# Minibinder edits against a DUF1579 domain-containing protein

The target was a DUF1579 domain-containing protein from Burkholderiales.

Target sequence: MEMIEPTEEHRWLQKFVGDWITESRMPGPDGKDEVFQGRETVKAVGPYWVQCLGTGEMPGGGEATMVLTLGYNVRTKRFVGTWMGSMMTELWVYDITREASGNVLTMAVEGPNMSGDGTALYRDVIELKGNDLRTLTSHMQGPDGNWTPFMMATYTRTGT

Starting binder: MTIDERIEAAEEIAEESTNLYFKGVLETIARQAKKAREDGVPLEEWKDNREALLVFVEVALGK

In silico complex, binder last:
Amino acid sequence: MEMIEPTEEHRWLQKFVGDWITESRMPGPDGKDEVFQGRETVKAVGPYWVQCLGTGEMPGGGEATMVLTLGYNVRTKRFVGTWMGSMMTELWVYDITREASGNVLTMAVEGPNMSGDGTALYRDVIELKGNDLRTLTSHMQGPDGNWTPFMMATYTRTGT
Amino acid sequence: MTIDERIEAAEEIAEESTNLYFKGVLETIARQAKKAREDGVPLEEWKDNREALLVFVEVALGK
């Protein structure tokens, strides 16, 4: 069996590997954001994949466990990824584009409506800000086609 | 819909939601908006919370 040489995209994904503390914010009126704490451990799965295992506080209370899996498919020349969380049965399968700057992933998906009835369009945007900081901003698409943020997470790498 | 009607709608949608994450998101948006109304915070200072309240209620109701 012949292994594919890892590409730039595969090596770029390895920047996620490590341990992170998270701070997630929901924007509030008058700058009084609601804040939630968490952590994430990211491990490589061979040279082609990373898997991000997170735990943290949910809005409304309780703790969640979440898994984000990211890869790059050399045959299709596309980043690929899925997300699942312990509070729901939906598997989120993203359509992923990396911005030309090389530091932003935009991950689009159709998922459950907030009402629990029907679906809505979501966009999760990850930005790498150097080796030790990244952000994830979650958006929902409104009726006008605009993307409205509702959760903004900052990931800070913990010690080595 | 008025802002007060949207706050009430968000509370009702959250009450019926079976997805704990989204229930918590809607409850938080509505609670913050309700507090801001009580405190007399001008709507222009609500920023993203105002937009979230408008958009999420419309999407949840099927527009």
């Amino acid at each position: 069996m012949e292994m594919i040489e890892p590409t730039e995209e595969h090596r770029w994904l390895q920047k996620f590997v490590g341990d992170w503390i998270t701070e997630s914010r929901m924007p509030g009126p008058d700058g009084k954001d609601e804040v939630f704490q968490g952590r994430e451990t990211v491990k490589a799965v061979g040279p082609y994949w990373v898997q991000c295992l997170g735990t943290g506080e949910m809005p409304g209370g309780g703790e969640a466990t979440m898994v984000l899996t990211l890869g790059y498919n050399v045959r299709t020349k596309r980043f690929v990824g899925t997300w699942m969380g312990s509070m729901m049965t939906e598997l989120w399968v993203y359509d992923i584009t990396r911005e030309a700057s090389g530091n932003v992933l935009t991950m689009a998906v159709e998922g459950p409506n907030m009402s629990g009835d029907g679906t809505a369009l979501y966009r999760d945007v990850i930005e790498l800000k150097g080796n030790d900081l990244r952000t994830l901003t979650s958006h929902m698409q409104g009726p006008d086609g605009n993307w409205t943020p509702f959760m903004m997470a900052t990931y800070t790498r913990t010690g080595t | 819909m008025t802002i007060d009607e949207r706050i009430e709608a968000a509370e009702e949608i959250a009450e019926e939601s079976t997805n704990l994450y989204f229930k918590g998101v809607l409850e938080t948006i509505a609670r913050q908006a309700k507090k801001a109304r009580e405190d007399g915070v001008p709507l222009e200072e609500w920023k993203d919370n105002r937009e979230a309240l408008l958009v999420f209620v419309e999407v949840a109701l099927g527009k």

All structures and binding effects were computed, and none was tested experimentally.

## Trial 1

The binder edits were L to K at position 43, R to A at position 50 and A to S at position 60. Loop residue L43 and helix 3 residue R50 had no steady target contact, while A60 grazed target N113 and S115.

The variant ranked better and became the running best. S60 also brushed target M114, and binder F22 gained target F150. A small polar side chain may suit the target's N113–S115 loop, but no edit was isolated.

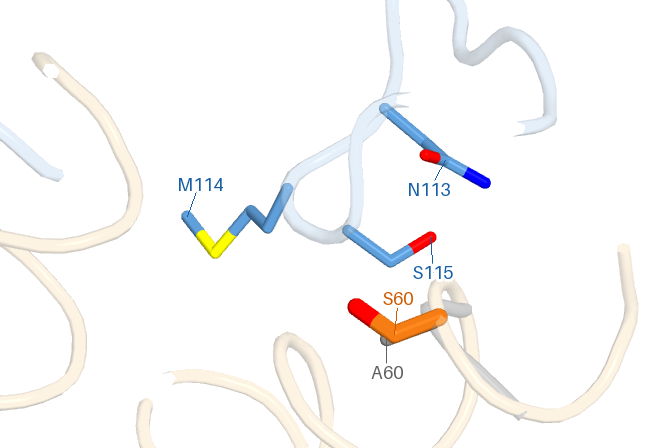
A to S at position 60 near target N113, M114 and S115, with the old side chain gray, the new one orange and target residues blue. Only one of the repeated predictions is pictured each time, with dashes for its possible hydrogen bonds; some don't hold up in repeat predictions, and the text doesn't count them.

## Trial 2

This trial changed L to G at position 20, A to S at position 52 and S to A at position 60. L20, in helix 2, had packed against target M87; A52 had skimmed target T148, and S60 the N113–S115 loop.

Predicted affinity decreased. G20 and A60 made backbone hydrogen bonds with target M87 and S115, respectively, while S52 lacked steady contact. These bonds perhaps failed to offset the lost leucine packing or glycine's cost to the helix.

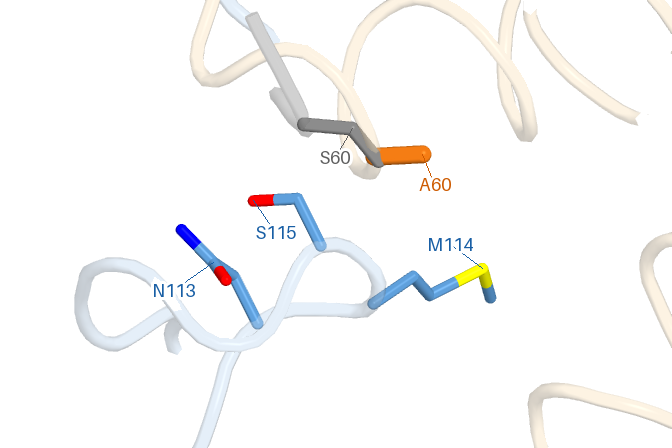
S to A at position 60, beside target N113, M114 and S115.

## Trial 3

The edits were Q to Y at position 32, E to R at position 38 and A to S at position 52. In helix 2, Q32 had rested against target P29 and E34, while E38 lacked steady contact. A52 had grazed target T148.

The edits were predicted to strengthen binding, and all were carried forward. Y32 packed against target M26, P27, D30, G31 and E34, hydrogen-bonding to E34. R38 and S52 made little or no contact, so the broad tyrosine ring plausibly contributed most.

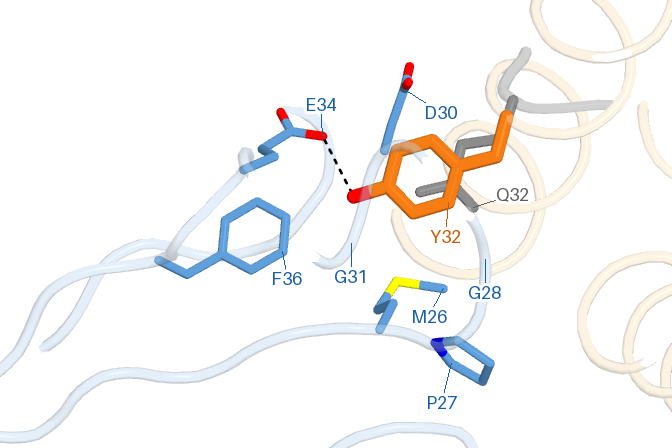
Q to Y at position 32, with target M26, P27, D30, G31 and E34.

## Trial 4

Here the edits were L to G at position 20, V to I at position 55 and L to K at position 61. L20 had brushed target M58, P59 and M87, V55 had packed against target T148, and L61 had no steady partner.

The variant ranked far worse. G20 and I55 touched the target only lightly, and K61 found no partner. Weaker packing or a more flexible helix 2 may have contributed.

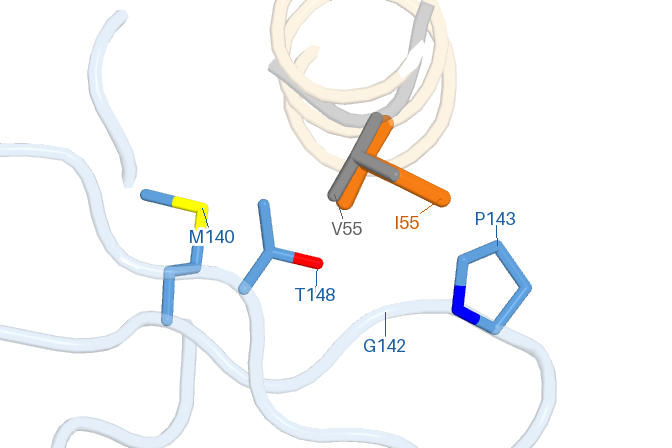
V to I at position 55, near target M140, G142, P143 and T148.

## Trial 5

Helix 3 received V to I at position 55, V to A at position 59 and S to A at position 60. V55 had contacted target T148, V59 target M140, and S60, lightly, the N113–D117 loop.

The predicted effect was strongly negative. No reliable binding arrangement emerged, leaving no contacts to explain it.

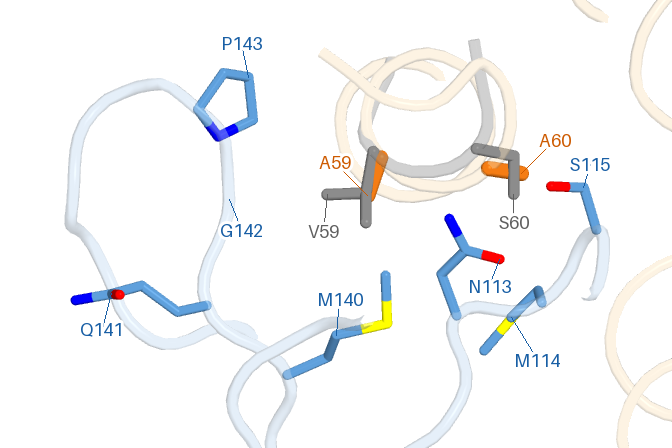
V to A at position 59 and S to A at position 60, with target N113–S115 and M140–P143.

## Trial 6

This trial combined V to I at position 55, V to A at position 59 and S to G at position 60. The original residues had met target T148, M140 and the N113–D117 loop, respectively.

Predicted affinity fell sharply. I55 packed against target G142 and T148, A59 kept target M140 and gained a backbone hydrogen bond to N113, and G60 made only light contact. Binder S17 lost its hydrogen bond to target M114, but these changes did not clearly explain so large a drop.

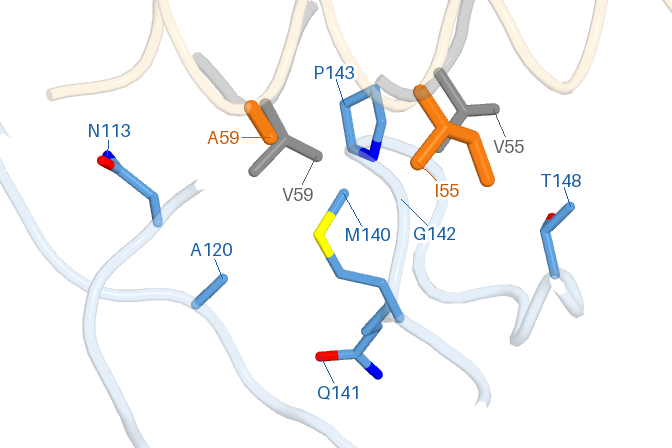
V to A at position 59 and V to I at position 55, near target N113, M140, G142 and T148.

## Trial 7

The edits were K to G at position 35, V to N at position 55, F to V at position 56 and E to Q at position 58. K35 had formed a salt bridge with target D30. V55 had touched target T148, F56 target M114, M140, T148 and F150, and E58 target P143.

The set was predicted to destabilize the complex greatly. The salt bridge disappeared, V56 no longer reached target F150, and N55 met P143, which Q58 merely grazed. Lost charge pairing and nonpolar packing may both have mattered.

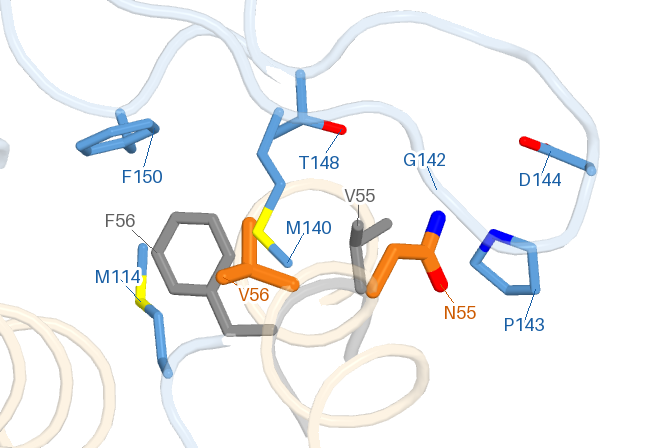
F to V at position 56 and V to N at position 55, with target M114, M140, P143, T148 and F150.

## Trial 8

This trial changed F to W at position 22, L to M at position 26 and F to L at position 56. All three had touched target M114; F22 had also met target N113 and Y122, and F56 target M140, T148 and F150.

The variant ranked much worse and could not be placed confidently. Every replacement was hydrophobic, suggesting that shape also mattered around target M114.

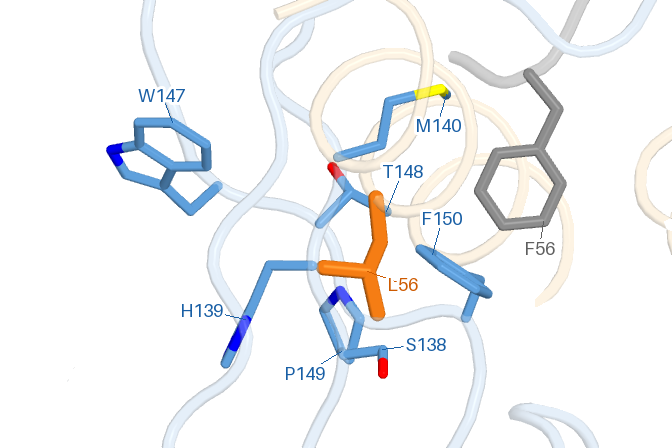
F to L at position 56, overlaid on the earlier pose near target M140, T148 and F150.

## Trial 9

The edits were I to V at position 13, D to E at position 39 and V to A at position 59. I13, in helix 1, had packed against target S115 and V59 against target M140; D39 had no steady partner.

Binding was predicted to weaken greatly. V13 kept its contact, E39 approached target D30, and A59 only brushed target P143. Charge repulsion and reduced packing were plausible causes.

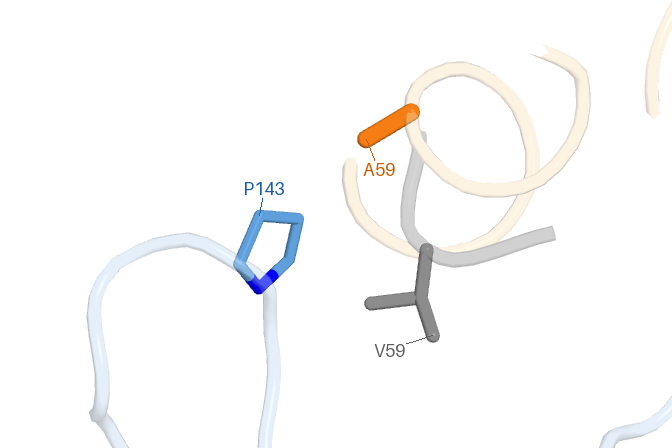
V to A at position 59 beside target P143, with the old binder overlaid on the new pose.

## Trial 10

This trial combined F to R at position 22, E to M at position 27, Y to D at position 32 and E to H at position 58. F22 had contacted target N113, M114 and Y122, and Y32 the M26–E34 loop. E27 had skimmed target G60, and E58 had packed against target P143.

The predicted effect was severely negative, with no dependable pose. Charges replaced aromatic rings, and binder D32 may have been repelled by target D30 and E34.

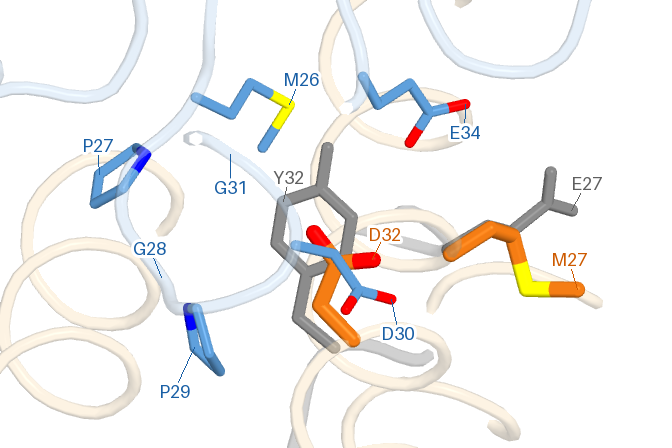
Y to D at position 32 and E to M at position 27, overlaid on the earlier pose with target M26–G31 and E34.

## Trial 11

Helix 2 received F to V at position 22, E to H at position 27 and K to P at position 35. F22 had packed against target N113, M114 and Y122, E27 had grazed target G60, and K35 had paired with target D30.

Predicted affinity dropped steeply, and the binder's placement was uncertain. Valine removed an aromatic ring, while proline precluded the salt bridge and may have distorted the helix.

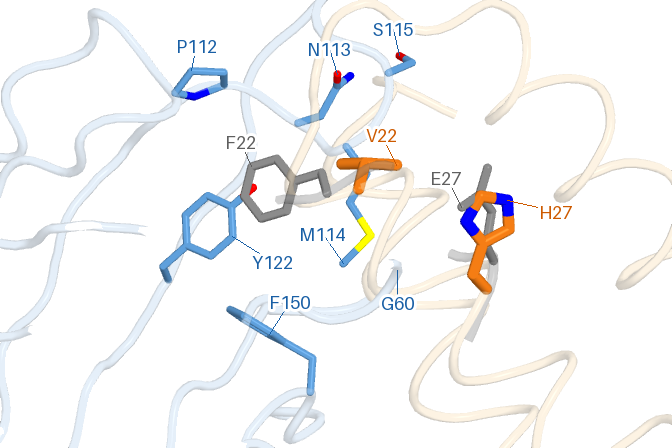
F to V at position 22 and E to H at position 27, overlaid on the earlier pose near target G60, M114 and Y122.

## Trial 12

The edits were F to S at position 22, T to V at position 28 and W to F at position 46. F22 had lain against target N113, M114 and Y122, T28 against target M26, and loop residue W46 against target P29.

The variant ranked far worse, without a trustworthy pose. Serine probably could not replace the phenylalanine's packing, though the other edits may have contributed.

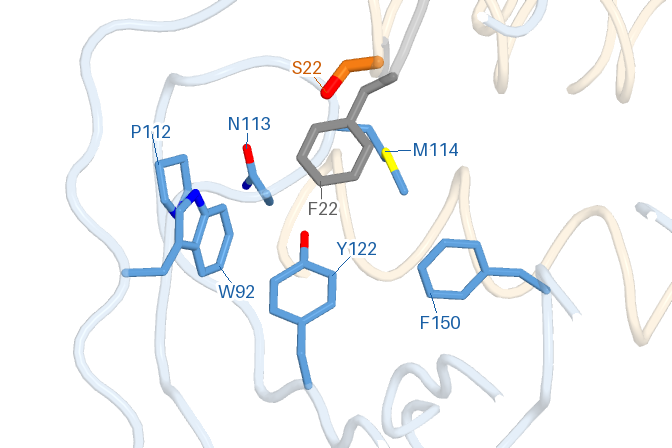
F to S at position 22, among target W92, N113, M114, Y122 and F150.

## Trial 13

This trial changed I to L at position 13, S to A at position 17, F to A at position 56 and L to K at position 61. I13 had touched target S115, and S17 had hydrogen-bonded to target M114's backbone. F56 had covered target M114, M140, T148 and F150; L61 lacked steady contact.

The edits were predicted to stabilize the complex, giving a new running best. A56 retained only target M140, but binder L53 now covered the patch F56 had occupied. A17 and K61 made light contacts, while binder L13, E16 and T18 gained backbone hydrogen bonds along target N113–G116. Alanine may have let helix 3 settle differently, although its effect was not isolated.

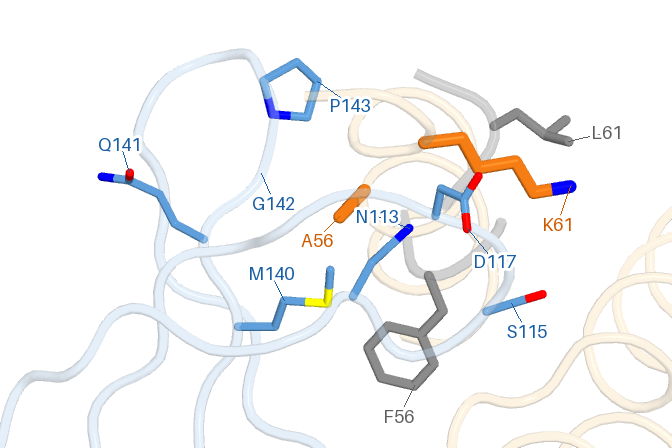
F to A at position 56 and L to K at position 61, near target N113, S115, D117 and M140, with the old binder overlaid on the new pose.

## Trial 14

The edits were Y to L at position 32, A to M at position 56 and S to A at position 60. Y32 had spanned target M26–P29, D33 and E34, hydrogen-bonding to E34's backbone. A56 had contacted target M140, and S60 target N113.

Predicted affinity decreased substantially. L32 kept only target G28 and E34, without the hydrogen bond, and A60 made glancing contacts. M56 reached target M114, M140, T148 and F150, which apparently did not compensate and may have competed with binder L53.

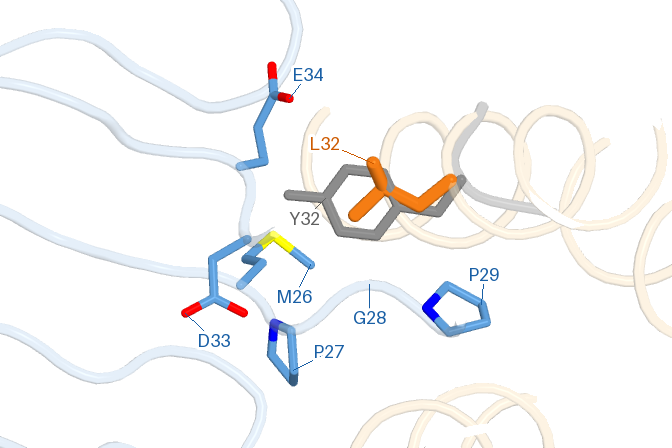
Y to L at position 32, with target M26–P29, D33 and E34.

## Trial 15

This trial combined F to D at position 22, D to Y at position 48 and A to I at position 56. F22 had packed against target W92, N113, M114 and Y122, loop residue D48 against target P27–P29, and A56 against target M140.

The predicted effect was strongly negative. The binder shifted, losing hydrogen bonds along target N113–G116. D22 kept only target M114, Y48 only target P27, and I56 no steady contact. Aspartate probably suited the largely nonpolar site poorly.

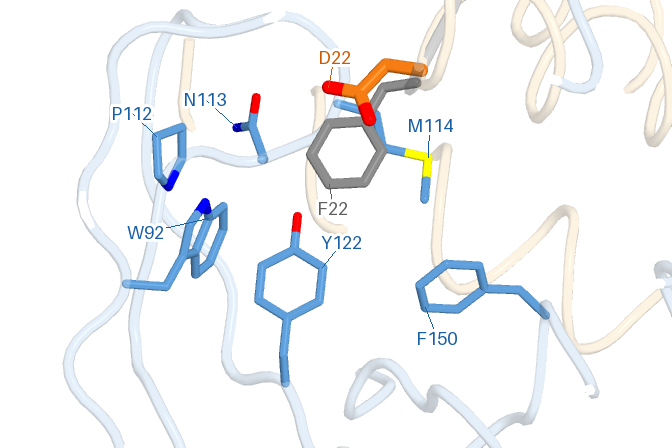
F to D at position 22, among target W92, N113, M114 and Y122.

## Trial 16

The edits were A to Y at position 17, R to K at position 31 and A to K at position 56. A17 had brushed target M114 and S115, R31 had formed a salt bridge with target E34, and A56 had touched target M140.

The variant ranked far worse and yielded no credible pose. The larger residues at positions 17 and 56 may have crowded the interface.

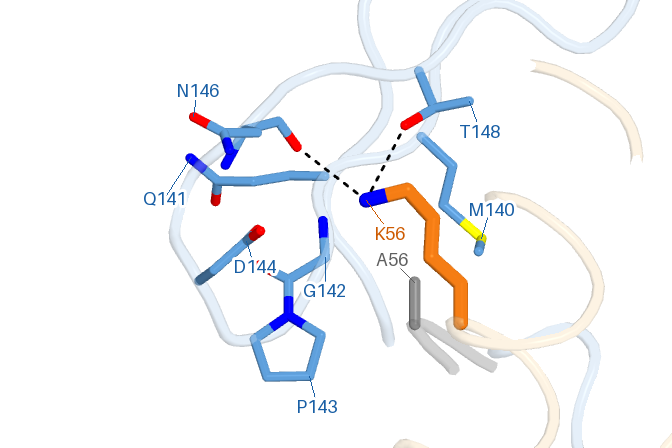
A to K at position 56, near target M140–D144 and T148.

## Final design and target preferences

The overall best came from trial 13 and included the edits of trials 1 and 3. It ranked far better than the start, with a confidently predicted interface.

Final binder: MTIDERIEAAEELAEEATNLYFKGVLETIARYAKKARRDGVPKEEWKDNAESLLVAVEVSKGK

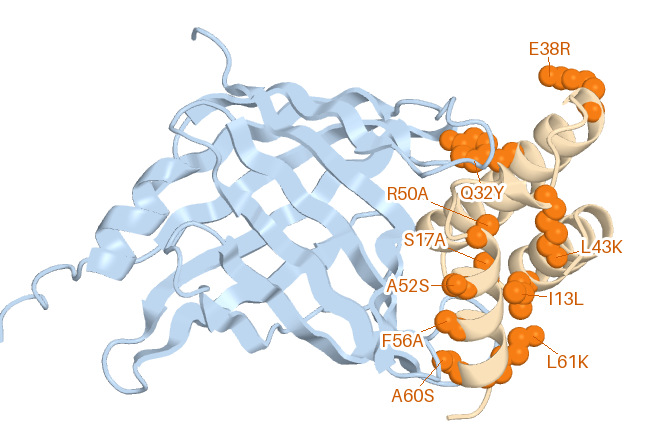
The final complex, with the target pale blue, the binder pale orange and side chains differing from the start as orange spheres.

The predictions favored hydrophobic packing around target M114, with binder F22 also meeting target W92 and Y122, and L53 covering target M140, T148 and F150. Binder L20 and Y21 lay against target M87. Along the target's M26–E34 loop, they favored a broad, hydrogen-bonding aromatic at position 32, alongside W46 and the R31 salt bridge to target E34. Backbone hydrogen bonds lined target N113–T119, and the best design had small residues at binder positions 17, 56 and 60.

Because edits came in groups, individual preferences remained inferences. The predictions argued against replacing binder F22, Y32 or S60, enlarging A56 in the final arrangement, altering V55 or V59, placing glycine or proline in helix 2, and bringing acidic side chains closer to target D30.